How can one binder cover a surface that mixes greasy side chains, charged groups and exposed backbone? That is the problem posed by this site on the UPF0033 domain-containing protein from Swaminathania salitolerans, where a helix lies beside a strand. Burying the greasy parts is generally favorable, but polar groups removed from water need new partners.

The target sequence is: MHTVDITQQTCPMTTVYVRLALDRTPVAQTLEIVLKGKEPHDNVIRLLKTLQQEIVQEAVLDEQELLYRIIVNKS

The starting binder is a nanobody (VHH): QVQLQESGGGLVQTGGSLRLSCKASGRTSSIKVDAWSRQAPGKQREFVASIVIKYGETYYSGSVKGRFTVSRDNAKETVYLQMNDLKPEDSAVYYCAAPTLEEEGGRFHIPYYWGRGTQVTVSS

This is the structural model for those sequences.
């Protein structure tokens, strides 16, 4: 499983880095994305749906800090 | 080793224009983005603009959209920031950045290469 932590990034760069990490994740392997904020979360979900990637898990890691985890199966 | 050198800063009146340049040396294929950030006294460094090298896609902060244009000359390995309709609030040190994507043990890291900065001062 590959991991990218973009909690220190702001839009629009959050989606840019997820896209770059996906490009480097081998097909049939998973990518864990850790991010902060509602807007980055919604933008990343939209990107993944546009790229037709399977989201296999979504989790809220911290509700107060708006910390999220998304796990993607690279297709 | 990647090294970034900004130029083109200076003093300009409100409504004026400046063009910043950033020349890179030692660039590797792991660098996919060129970016500009700025920092005014007492403020945190903030994103200004970026260009994705492979696709030429550009991104801007809301405060500069419509006034600033980022572009790249691939042959010269130089990125530009054209700044039009400058305002006093645009006064800052402008930094060229080259964020990379590096992997160790399945974890991606996003280290940034930074230039030394160039001062832009917009007078009223």
């Amino acid at each position: 499983m590959h991991t990218v932590d973009i909690t220190q990034q702001t839009c629009p760069m959050t989606t840019v880095y997820v896209r770059l990490a996906l490009d480097r994740t081998p097909v049939a392997q998973t990518l864990e994305i850790v991010l902060k904020g509602k807007e980055p979360h919604d933008n990343v979900i939209r990107l993944l749906k546009t790229l037709q990637q399977e989201i296999v898990q979504e989790a809220v890691l911290d509700e107060q800090e708006l910390l999220y985890r998304i796990i993607v199966n690279k297709s | 080793q990647v090294q970034l050198q900004e130029s083109g800063g200076g003093l300009v009146q409100t409504g004026g224009s400046l063009r910043l340049s950033c020349k890179a040396s030692g660039r590797t294929s792991s660098i996919k983005v060129d970016a500009w950030s700025r920092q005014a006294p007492g403020k945190q460094r903030e994103f200004v603009a970026s260009i994705v090298i492979k696709y030429g896609e550009t991104y801007y902060s809301g405060s500069v959209k419509g006034r600033f244009t980022v572009s790249r000359d691939n042959a010269k390995e130089t990125v530009y920031l054209q700044m039009n309709d400058l305002k006093p609030e645009d006064s800052a040190v402008y930094y060229c950045a080259a964020p990379t994507l590096e992997e160790e043990g399945g974890r991606f890291h996003i280290p940034y290469y930074w230039g030394r900065g160039t001062q832009v001062t917009v007078s009223s």

Every structure and outcome here is a computer prediction, with binding judged from a modelled interface rather than measured. Residues are numbered sequentially along each chain, and CDR1, CDR2 and CDR3 are the nanobody's binding loops. Each variant is built on and compared with the reference, the best design so far.

Q: The binder's Y112, in CDR3, hydrogen-bonds to the target's Q9 and Y17. What does Y112H do?

A: Predicted affinity is about the same, so the starting design remains the reference. Histidine keeps the bond to target Y17 but not to Q9, and binder R107 loses contact with target T3. The bond to Q9 appears to contribute little.

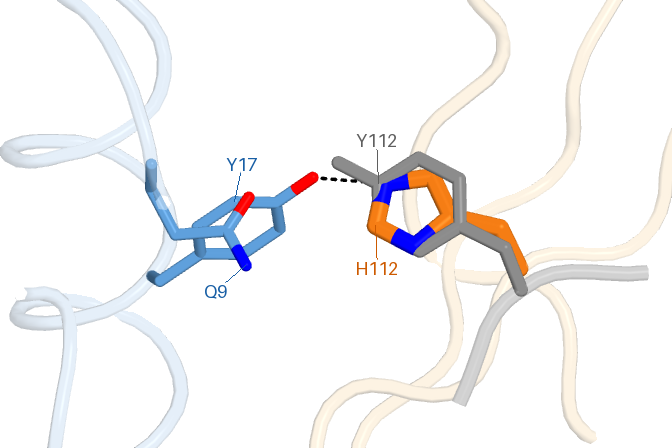
Y112H beside target Q9 and Y17, with the old side chain gray, the new one orange and target residues blue. Each close-up shows one of several predicted models, with close polar atoms joined by dashes; the description keeps to bonds found in a majority of the models.

Q: In CDR2, V52 rests against target V16, while G106 in CDR3 makes a backbone-to-backbone hydrogen bond with target T3. How does V52I + G106S fare?

A: Predicted affinity is lower, and the pair is dropped. Both contacts survive, and binder Y55 and P99 gain contacts with target D23 and M13, respectively. The contacts do not explain the decline, and either mutation could be responsible.

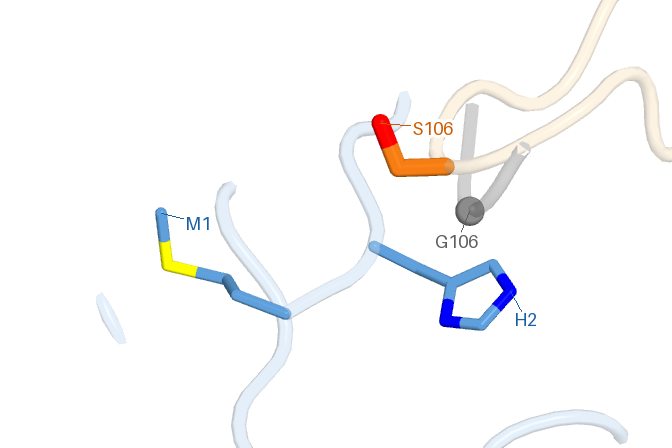
G106S with target M1 and H2.

Q: E57 in CDR2 forms a salt bridge with target R19, and nearby Y59 covers target P12 and V16. What happens with E57S + Y59R?

A: The variant has far lower predicted affinity and is discarded. It cannot be placed reliably on the target, so its contacts are unknown. Plausibly, removing a negative charge and adding a positive one near target R19, while giving up an aromatic ring, spoils this patch.

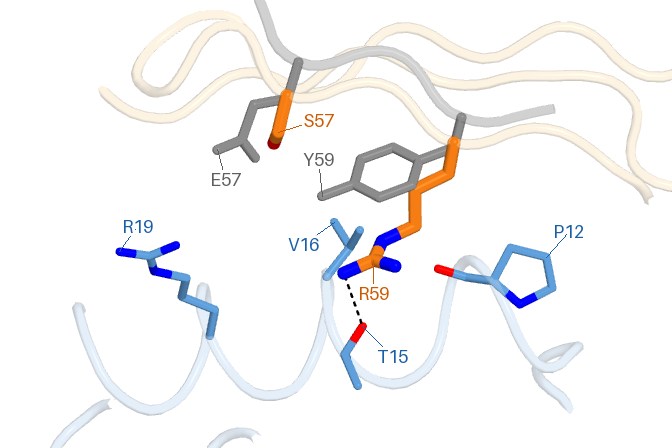
E57S + Y59R with target P12, T15, V16 and R19.

Q: L101 in CDR3 touches target L20 and A21 and has a backbone hydrogen bond to R24. What if it changes together with Y59, the cover for target P12 and V16, in Y59V + L101K?

A: Predicted affinity is much lower, and the reference stands. No dependable bound arrangement emerges. Valine may be too short to replace the ring, and lysine brings a charge toward a nonpolar patch, but their effects cannot be separated.

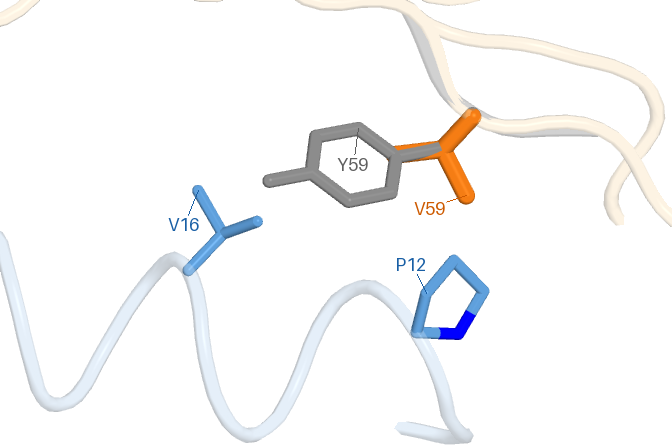
Y59V laid onto the earlier design's pose, with target P12 and V16.

Q: P99 in CDR3 lies against target Y17. What comes of P99T?

A: Predicted affinity is higher, and this variant becomes the reference. Threonine still touches target Y17, binder Y112 now also leans on target Q9, and binder K32 loosens from target L20. Replacing proline frees the backbone and adds a hydroxyl, which may help the loop settle around the target's tyrosine.

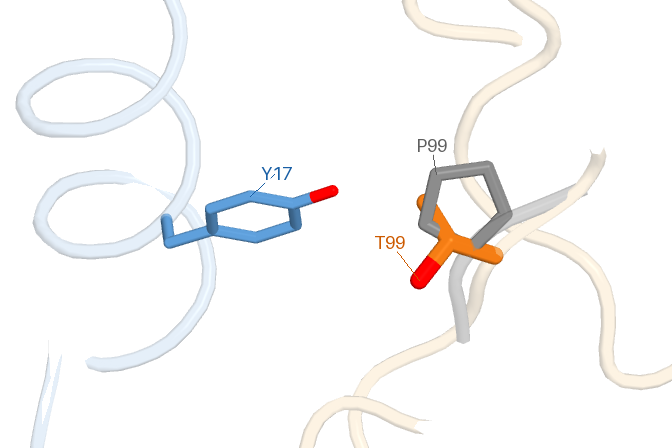
P99T beside target Y17.

Q: K32 in CDR1 only grazes target L20, while Y112 rests on and hydrogen-bonds to target Q9 and Y17. How does K32E + Y112F compare?

A: It comes out higher in predicted affinity, and both mutations are carried forward. E32 forms a salt bridge with target R24, while F112 keeps contact with target Q9 but gives up the hydrogen bonds. Reversing a positive charge near an arginine is the likelier benefit, though this pair alone cannot establish that.

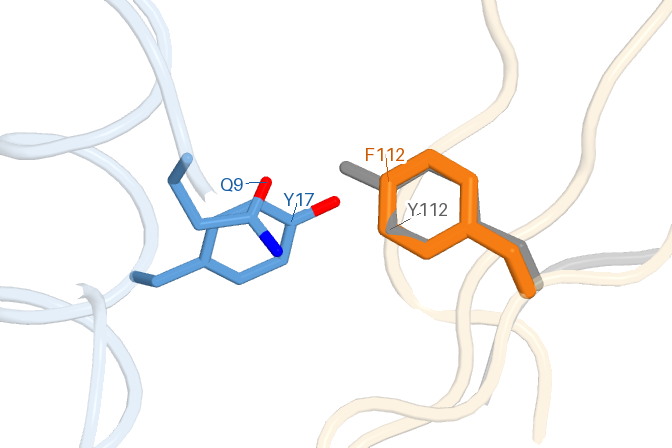
Y112F with target Q9 and Y17.

Q: L101 now sits against target L20 and R24, keeping its backbone bond to the latter, and R107 in CDR3 touches target T3. What does L101A + R107H bring?

A: Far lower predicted affinity, so neither mutation is kept. The model finds no trustworthy placement. Alanine removes most of leucine's nonpolar surface, which could loosen the hold on the helix, although R107H may share the blame.

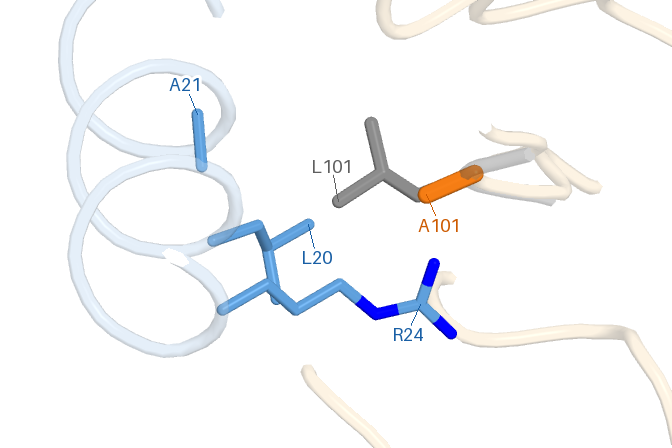
L101A with target L20, A21 and R24.

Q: F108 in CDR3 nestles among target H2, V4, A21, R24 and L31 and pairs its backbone with T3, while binder I110 touches target Y17. What about F108I + I110V?

A: Predicted affinity ends up far lower, and the reference is retained. I108 keeps the backbone bond but fits against only target V4 and A21. V110 still touches target Y17 and adds a backbone bond to Q9, while binder Y59 loses target P12. An underfilled pocket between strand and helix is a likely cause, though I110V may contribute.

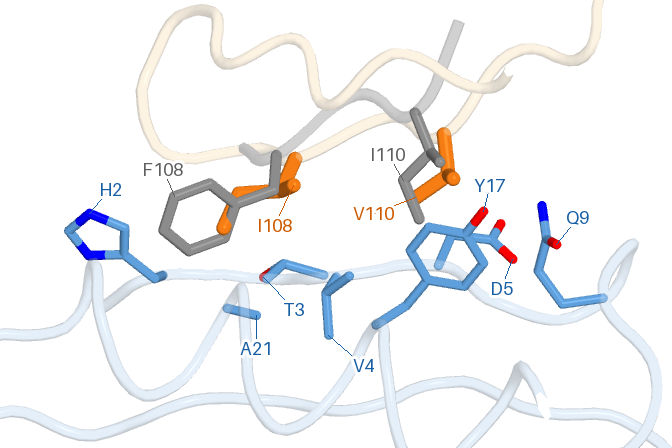
F108I + I110V with target H2, T3, V4, D5, Q9, Y17 and A21.

Q: The binder's F112 leans on target Q9. What is the effect of F112P?

A: Predicted affinity is essentially unchanged, and the reference keeps F112. Proline makes no lasting target contact, and the binder's framework residue F47 loses target M13. The ring at position 112 seems dispensable.

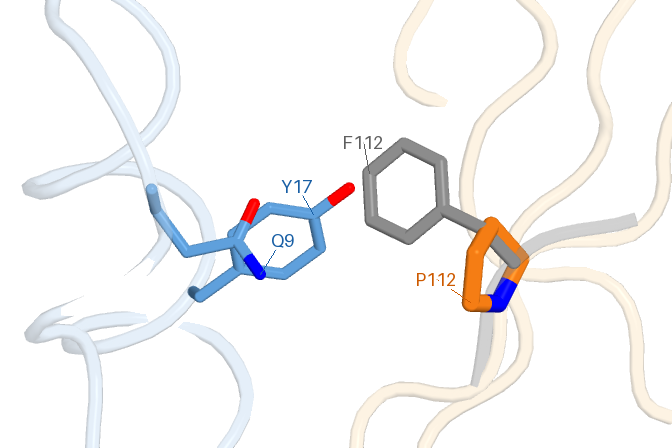
F112P with target Q9 and Y17.

Q: L101 lies on target L20 and R24, and F108 fills the pocket lined by target H2, V4, A21, R24 and L31. How does L101M + F108H do?

A: This pair is much lower in predicted affinity and is set aside. M101 reaches target Y17, L20, A21 and R24, and binder K54 gains target L20. H108 hydrogen-bonds to target H2 and touches T3, V4, A21 and R24, but not L31. Both positions keep their backbone bonds. A smaller, polar ring may suit the pocket poorly, or flexible methionine may cost more to hold still.

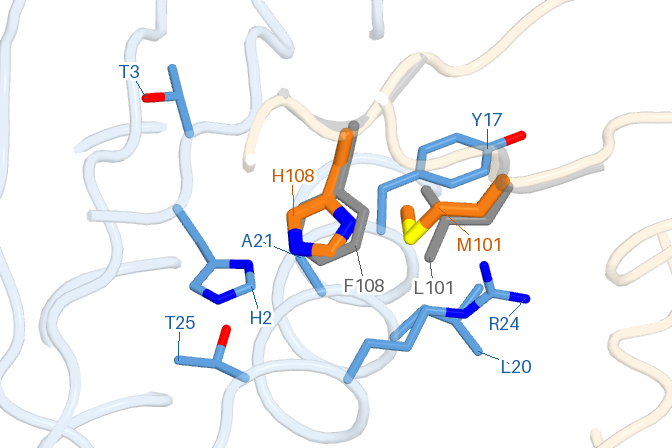
L101M + F108H with target residues including H2, Y17, L20, A21 and R24.

Q: V33 in CDR1 contacts target M13 and Y17, and F112 contacts target Q9. What follows from V33A + F112P?

A: Predicted affinity is lower, leaving the reference in place. Alanine only brushes target V16 and L20, and proline has no steady partner. Binder S50 and Y55 lose target M13 and L20, respectively, and binder T99 loses a hydrogen bond to target Y17. Since F112P alone is neutral, V33A is the probable cause, perhaps because alanine cannot reach M13.

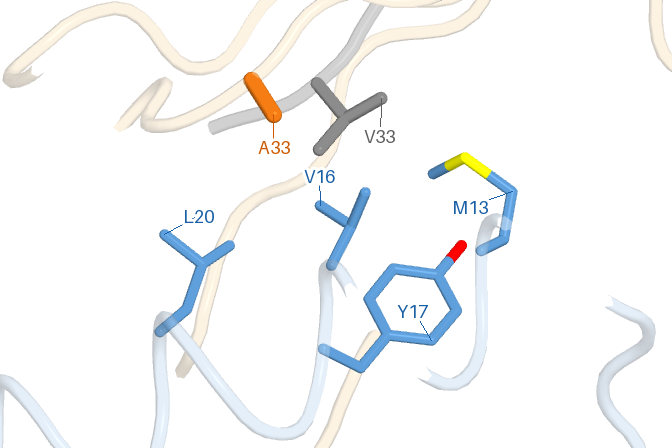
V33A with target M13, V16, Y17 and L20.

Q: P111 in CDR3 has no persistent contact with the target. What does P111I do?

A: It gives higher predicted affinity and joins the reference. Isoleucine makes no steady contact either. Its neighbor I110 gains target Q9, while binder V33 loses target Y17 and binder Y55 loses target L20. The benefit is presumably indirect, perhaps through a loop shape that proline restricts.

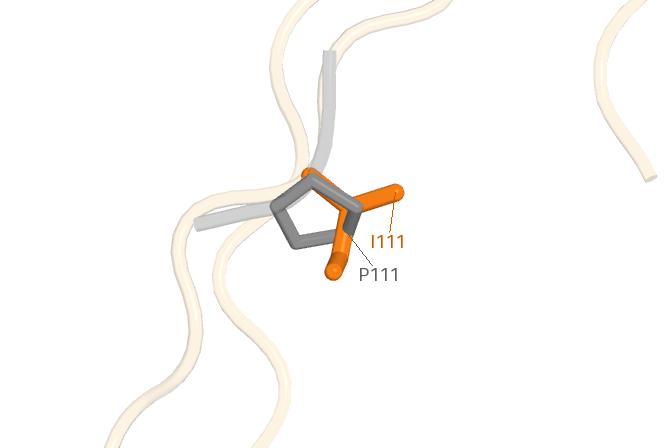
P111I, with no target residue close enough to be drawn.

Q: R107 now just skims target T3, and F108 occupies its pocket among target H2, V4, A21, R24 and L31. Where does R107W + F108L land?

A: Its predicted affinity is lower, and it is not kept. W107 rests on target T3, and binder E103 gains contact with target H2. L108 retains the backbone bond and target H2, A21 and R24, but misses V4 and L31, while binder L101 loses target A21. Leucine probably fills the pocket less fully, though the tryptophan's own effect is unknown.

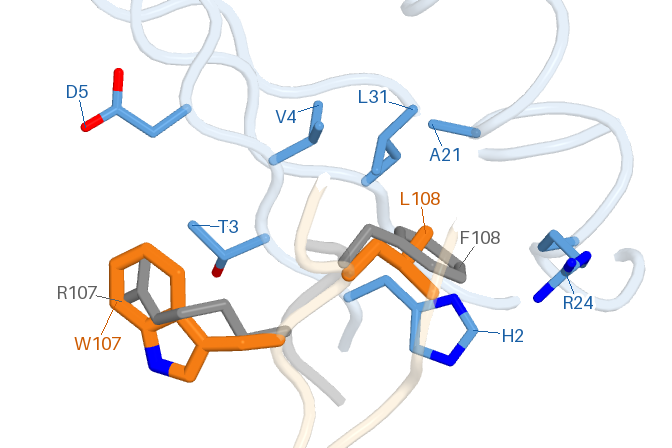
R107W + F108L with target residues including H2, T3, V4, A21, R24 and L31.

Q: The binder's V33 sits against target M13. How does V33M turn out?

A: Predicted affinity is far lower, so valine stays. Methionine touches both target M13 and Y17, so lost contacts are not the explanation. A long, flexible chain may fit awkwardly in a space suited to compact valine.

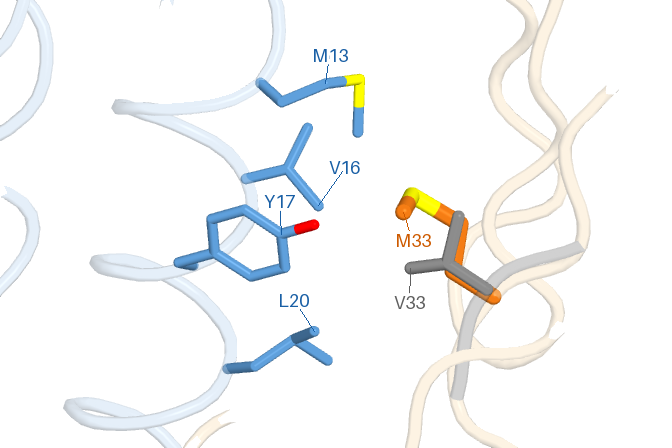
V33M with target M13, V16, Y17 and L20.

Q: Neither D34 in CDR1 nor I53 in CDR2 touches the target consistently. What happens with D34M + I53P?

A: Predicted affinity is higher, and both mutations enter the reference. Neither new residue makes a steady contact, but binder Y55 now rests on target L20 and hydrogen-bonds to the backbone of target R19 and L20. Proline may shape CDR2 so that it presents Y55, although D34M could equally matter.

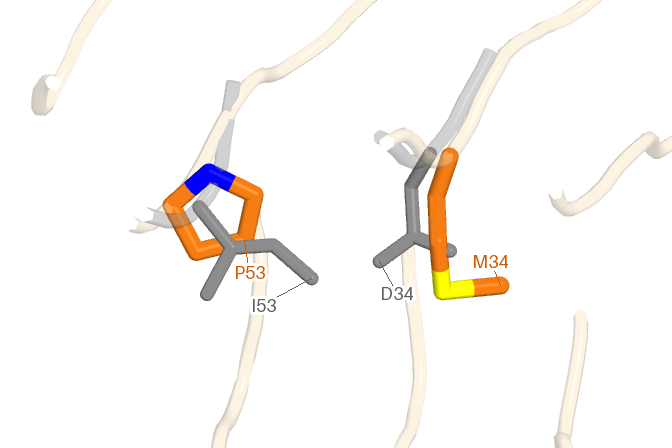
D34M + I53P, with no target residue near enough to be drawn.

Q: In this reference, V33 still contacts target M13. What is the result of V33N?

A: The variant is rejected, with much lower predicted affinity. Asparagine only grazes target M13 and Y17, and binder S50 loses its contact with M13. Asparagine is close to valine in size, so its polar amide and different shape probably suit this greasy spot poorly.

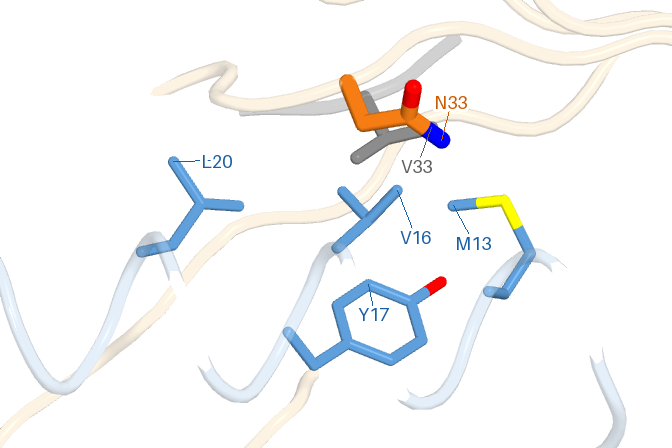
V33N with target M13, V16, Y17 and L20.

Q: Y55 lies against target R19, L20 and D23, hydrogen-bonding to D23 and to the backbone of the other two, while F108 fills the pocket between the target's strand and helix. What does Y55W + F108R yield?

A: Predicted affinity is far lower, and the reference holds. W55 touches target R19 and L20 without the hydrogen bonds, and binder V52 loses target V16. R108 adds hydrogen bonds to target H2, T25 and the backbone of A21 and R24, but loses V4 and L31. The new polar bonds apparently cannot offset the missing tyrosine hydroxyl, the poorer nonpolar fit, or both.

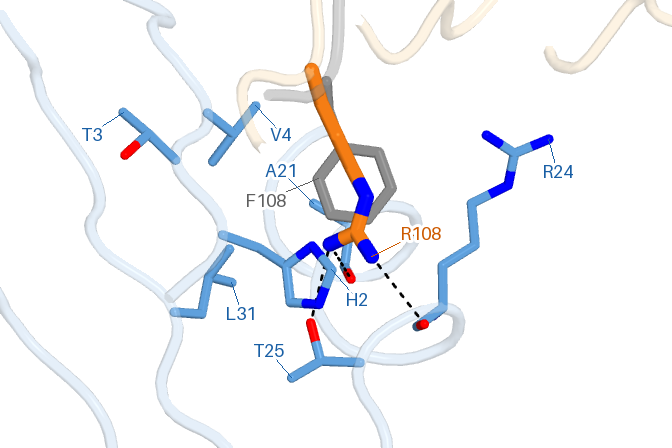
F108R with target H2, T3, V4, A21, R24, T25 and L31.

Q: V33 touches target M13, and G106 pairs its backbone with target T3. How does V33Y + G106V compare?

A: It is much lower in predicted affinity and goes no further. Y33 still meets target M13, and V106 keeps the backbone bond while adding target M1. Binder F47 and S50 lose M13, whereas binder F112 gains it. The bulky tyrosine may disturb the cluster around M13, but replacing glycine could also strain CDR3.

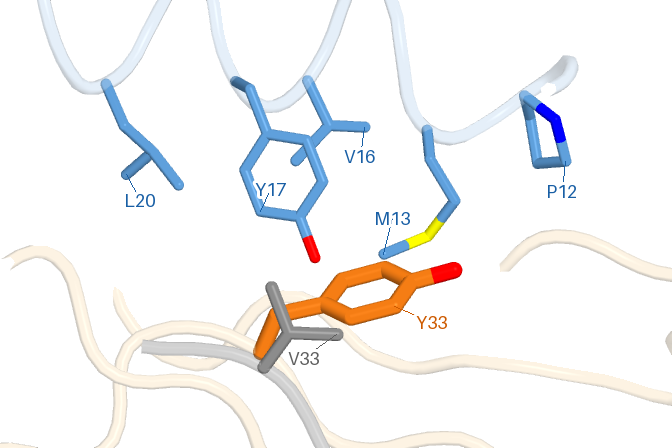
V33Y with target P12, M13, V16, Y17 and L20.

Q: F112 now rests on target Q9 and Y17. What does F112Y, a return to the starting residue, do?

A: Predicted affinity hardly moves, and F112 is retained. Tyrosine touches and hydrogen-bonds to target Q9, and binder V33 regains target Y17. The hydroxyl seems unimportant, which suggests that K32E drives the earlier gain from K32E + Y112F, although the surrounding sequence now differs.

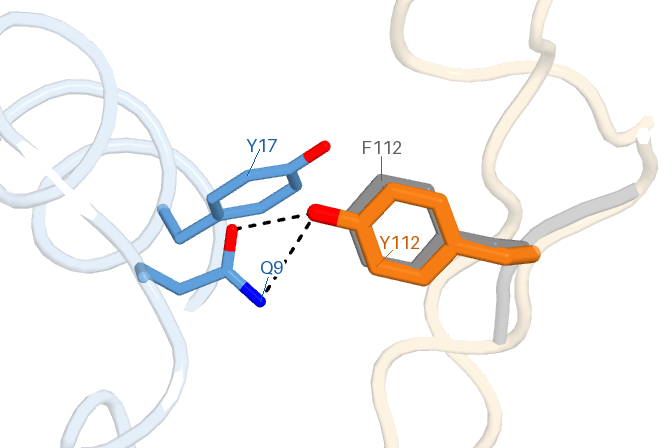
F112Y with target Q9 and Y17.

The best design overall carries K32E + D34M + I53P + P99T + P111I + Y112F. Its predicted affinity is far higher than that of the start, and its interface is modelled with confidence.

Its sequence is: QVQLQESGGGLVQTGGSLRLSCKASGRTSSIEVMAWSRQAPGKQREFVASIVPKYGETYYSGSVKGRFTVSRDNAKETVYLQMNDLKPEDSAVYYCAATTLEEEGGRFHIIFYWGRGTQVTVSS

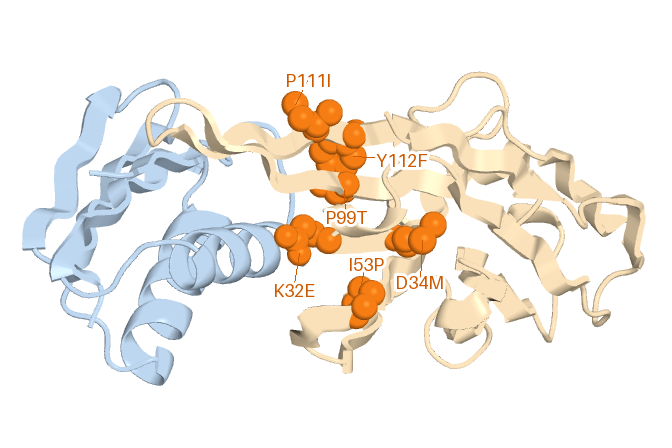
The whole final complex, with the target pale blue, the binder pale orange and side chains that differ from the start as orange spheres.

Q: What does this target want from a binder?

A: The predictions favor closely fitted nonpolar side chains: F108 in the pocket between strand and helix, V33 against target M13, L101 on target L20 and A21, and the ring of Y59 over target P12 and V16. Only V33 is tested by single mutations, so the case for the others rests on pairs.

Around these, the favored design places acidic E32 and E57 opposite target R24 and R19, uses Y55 to hydrogen-bond to the helix, and pairs the backbone of G106 and F108 with target T3. Position 112 is tolerant. Gains also come with threonine at 99 and with mutations outside direct contact, P111I and D34M + I53P, possibly through loop shape.

The predictions argue against a smaller, larger or polar residue at 33, and against variants that replace F108, L101, Y59 or G106. Extra contacts or hydrogen bonds are no assurance of higher predicted affinity when they come at the expense of the nonpolar fit.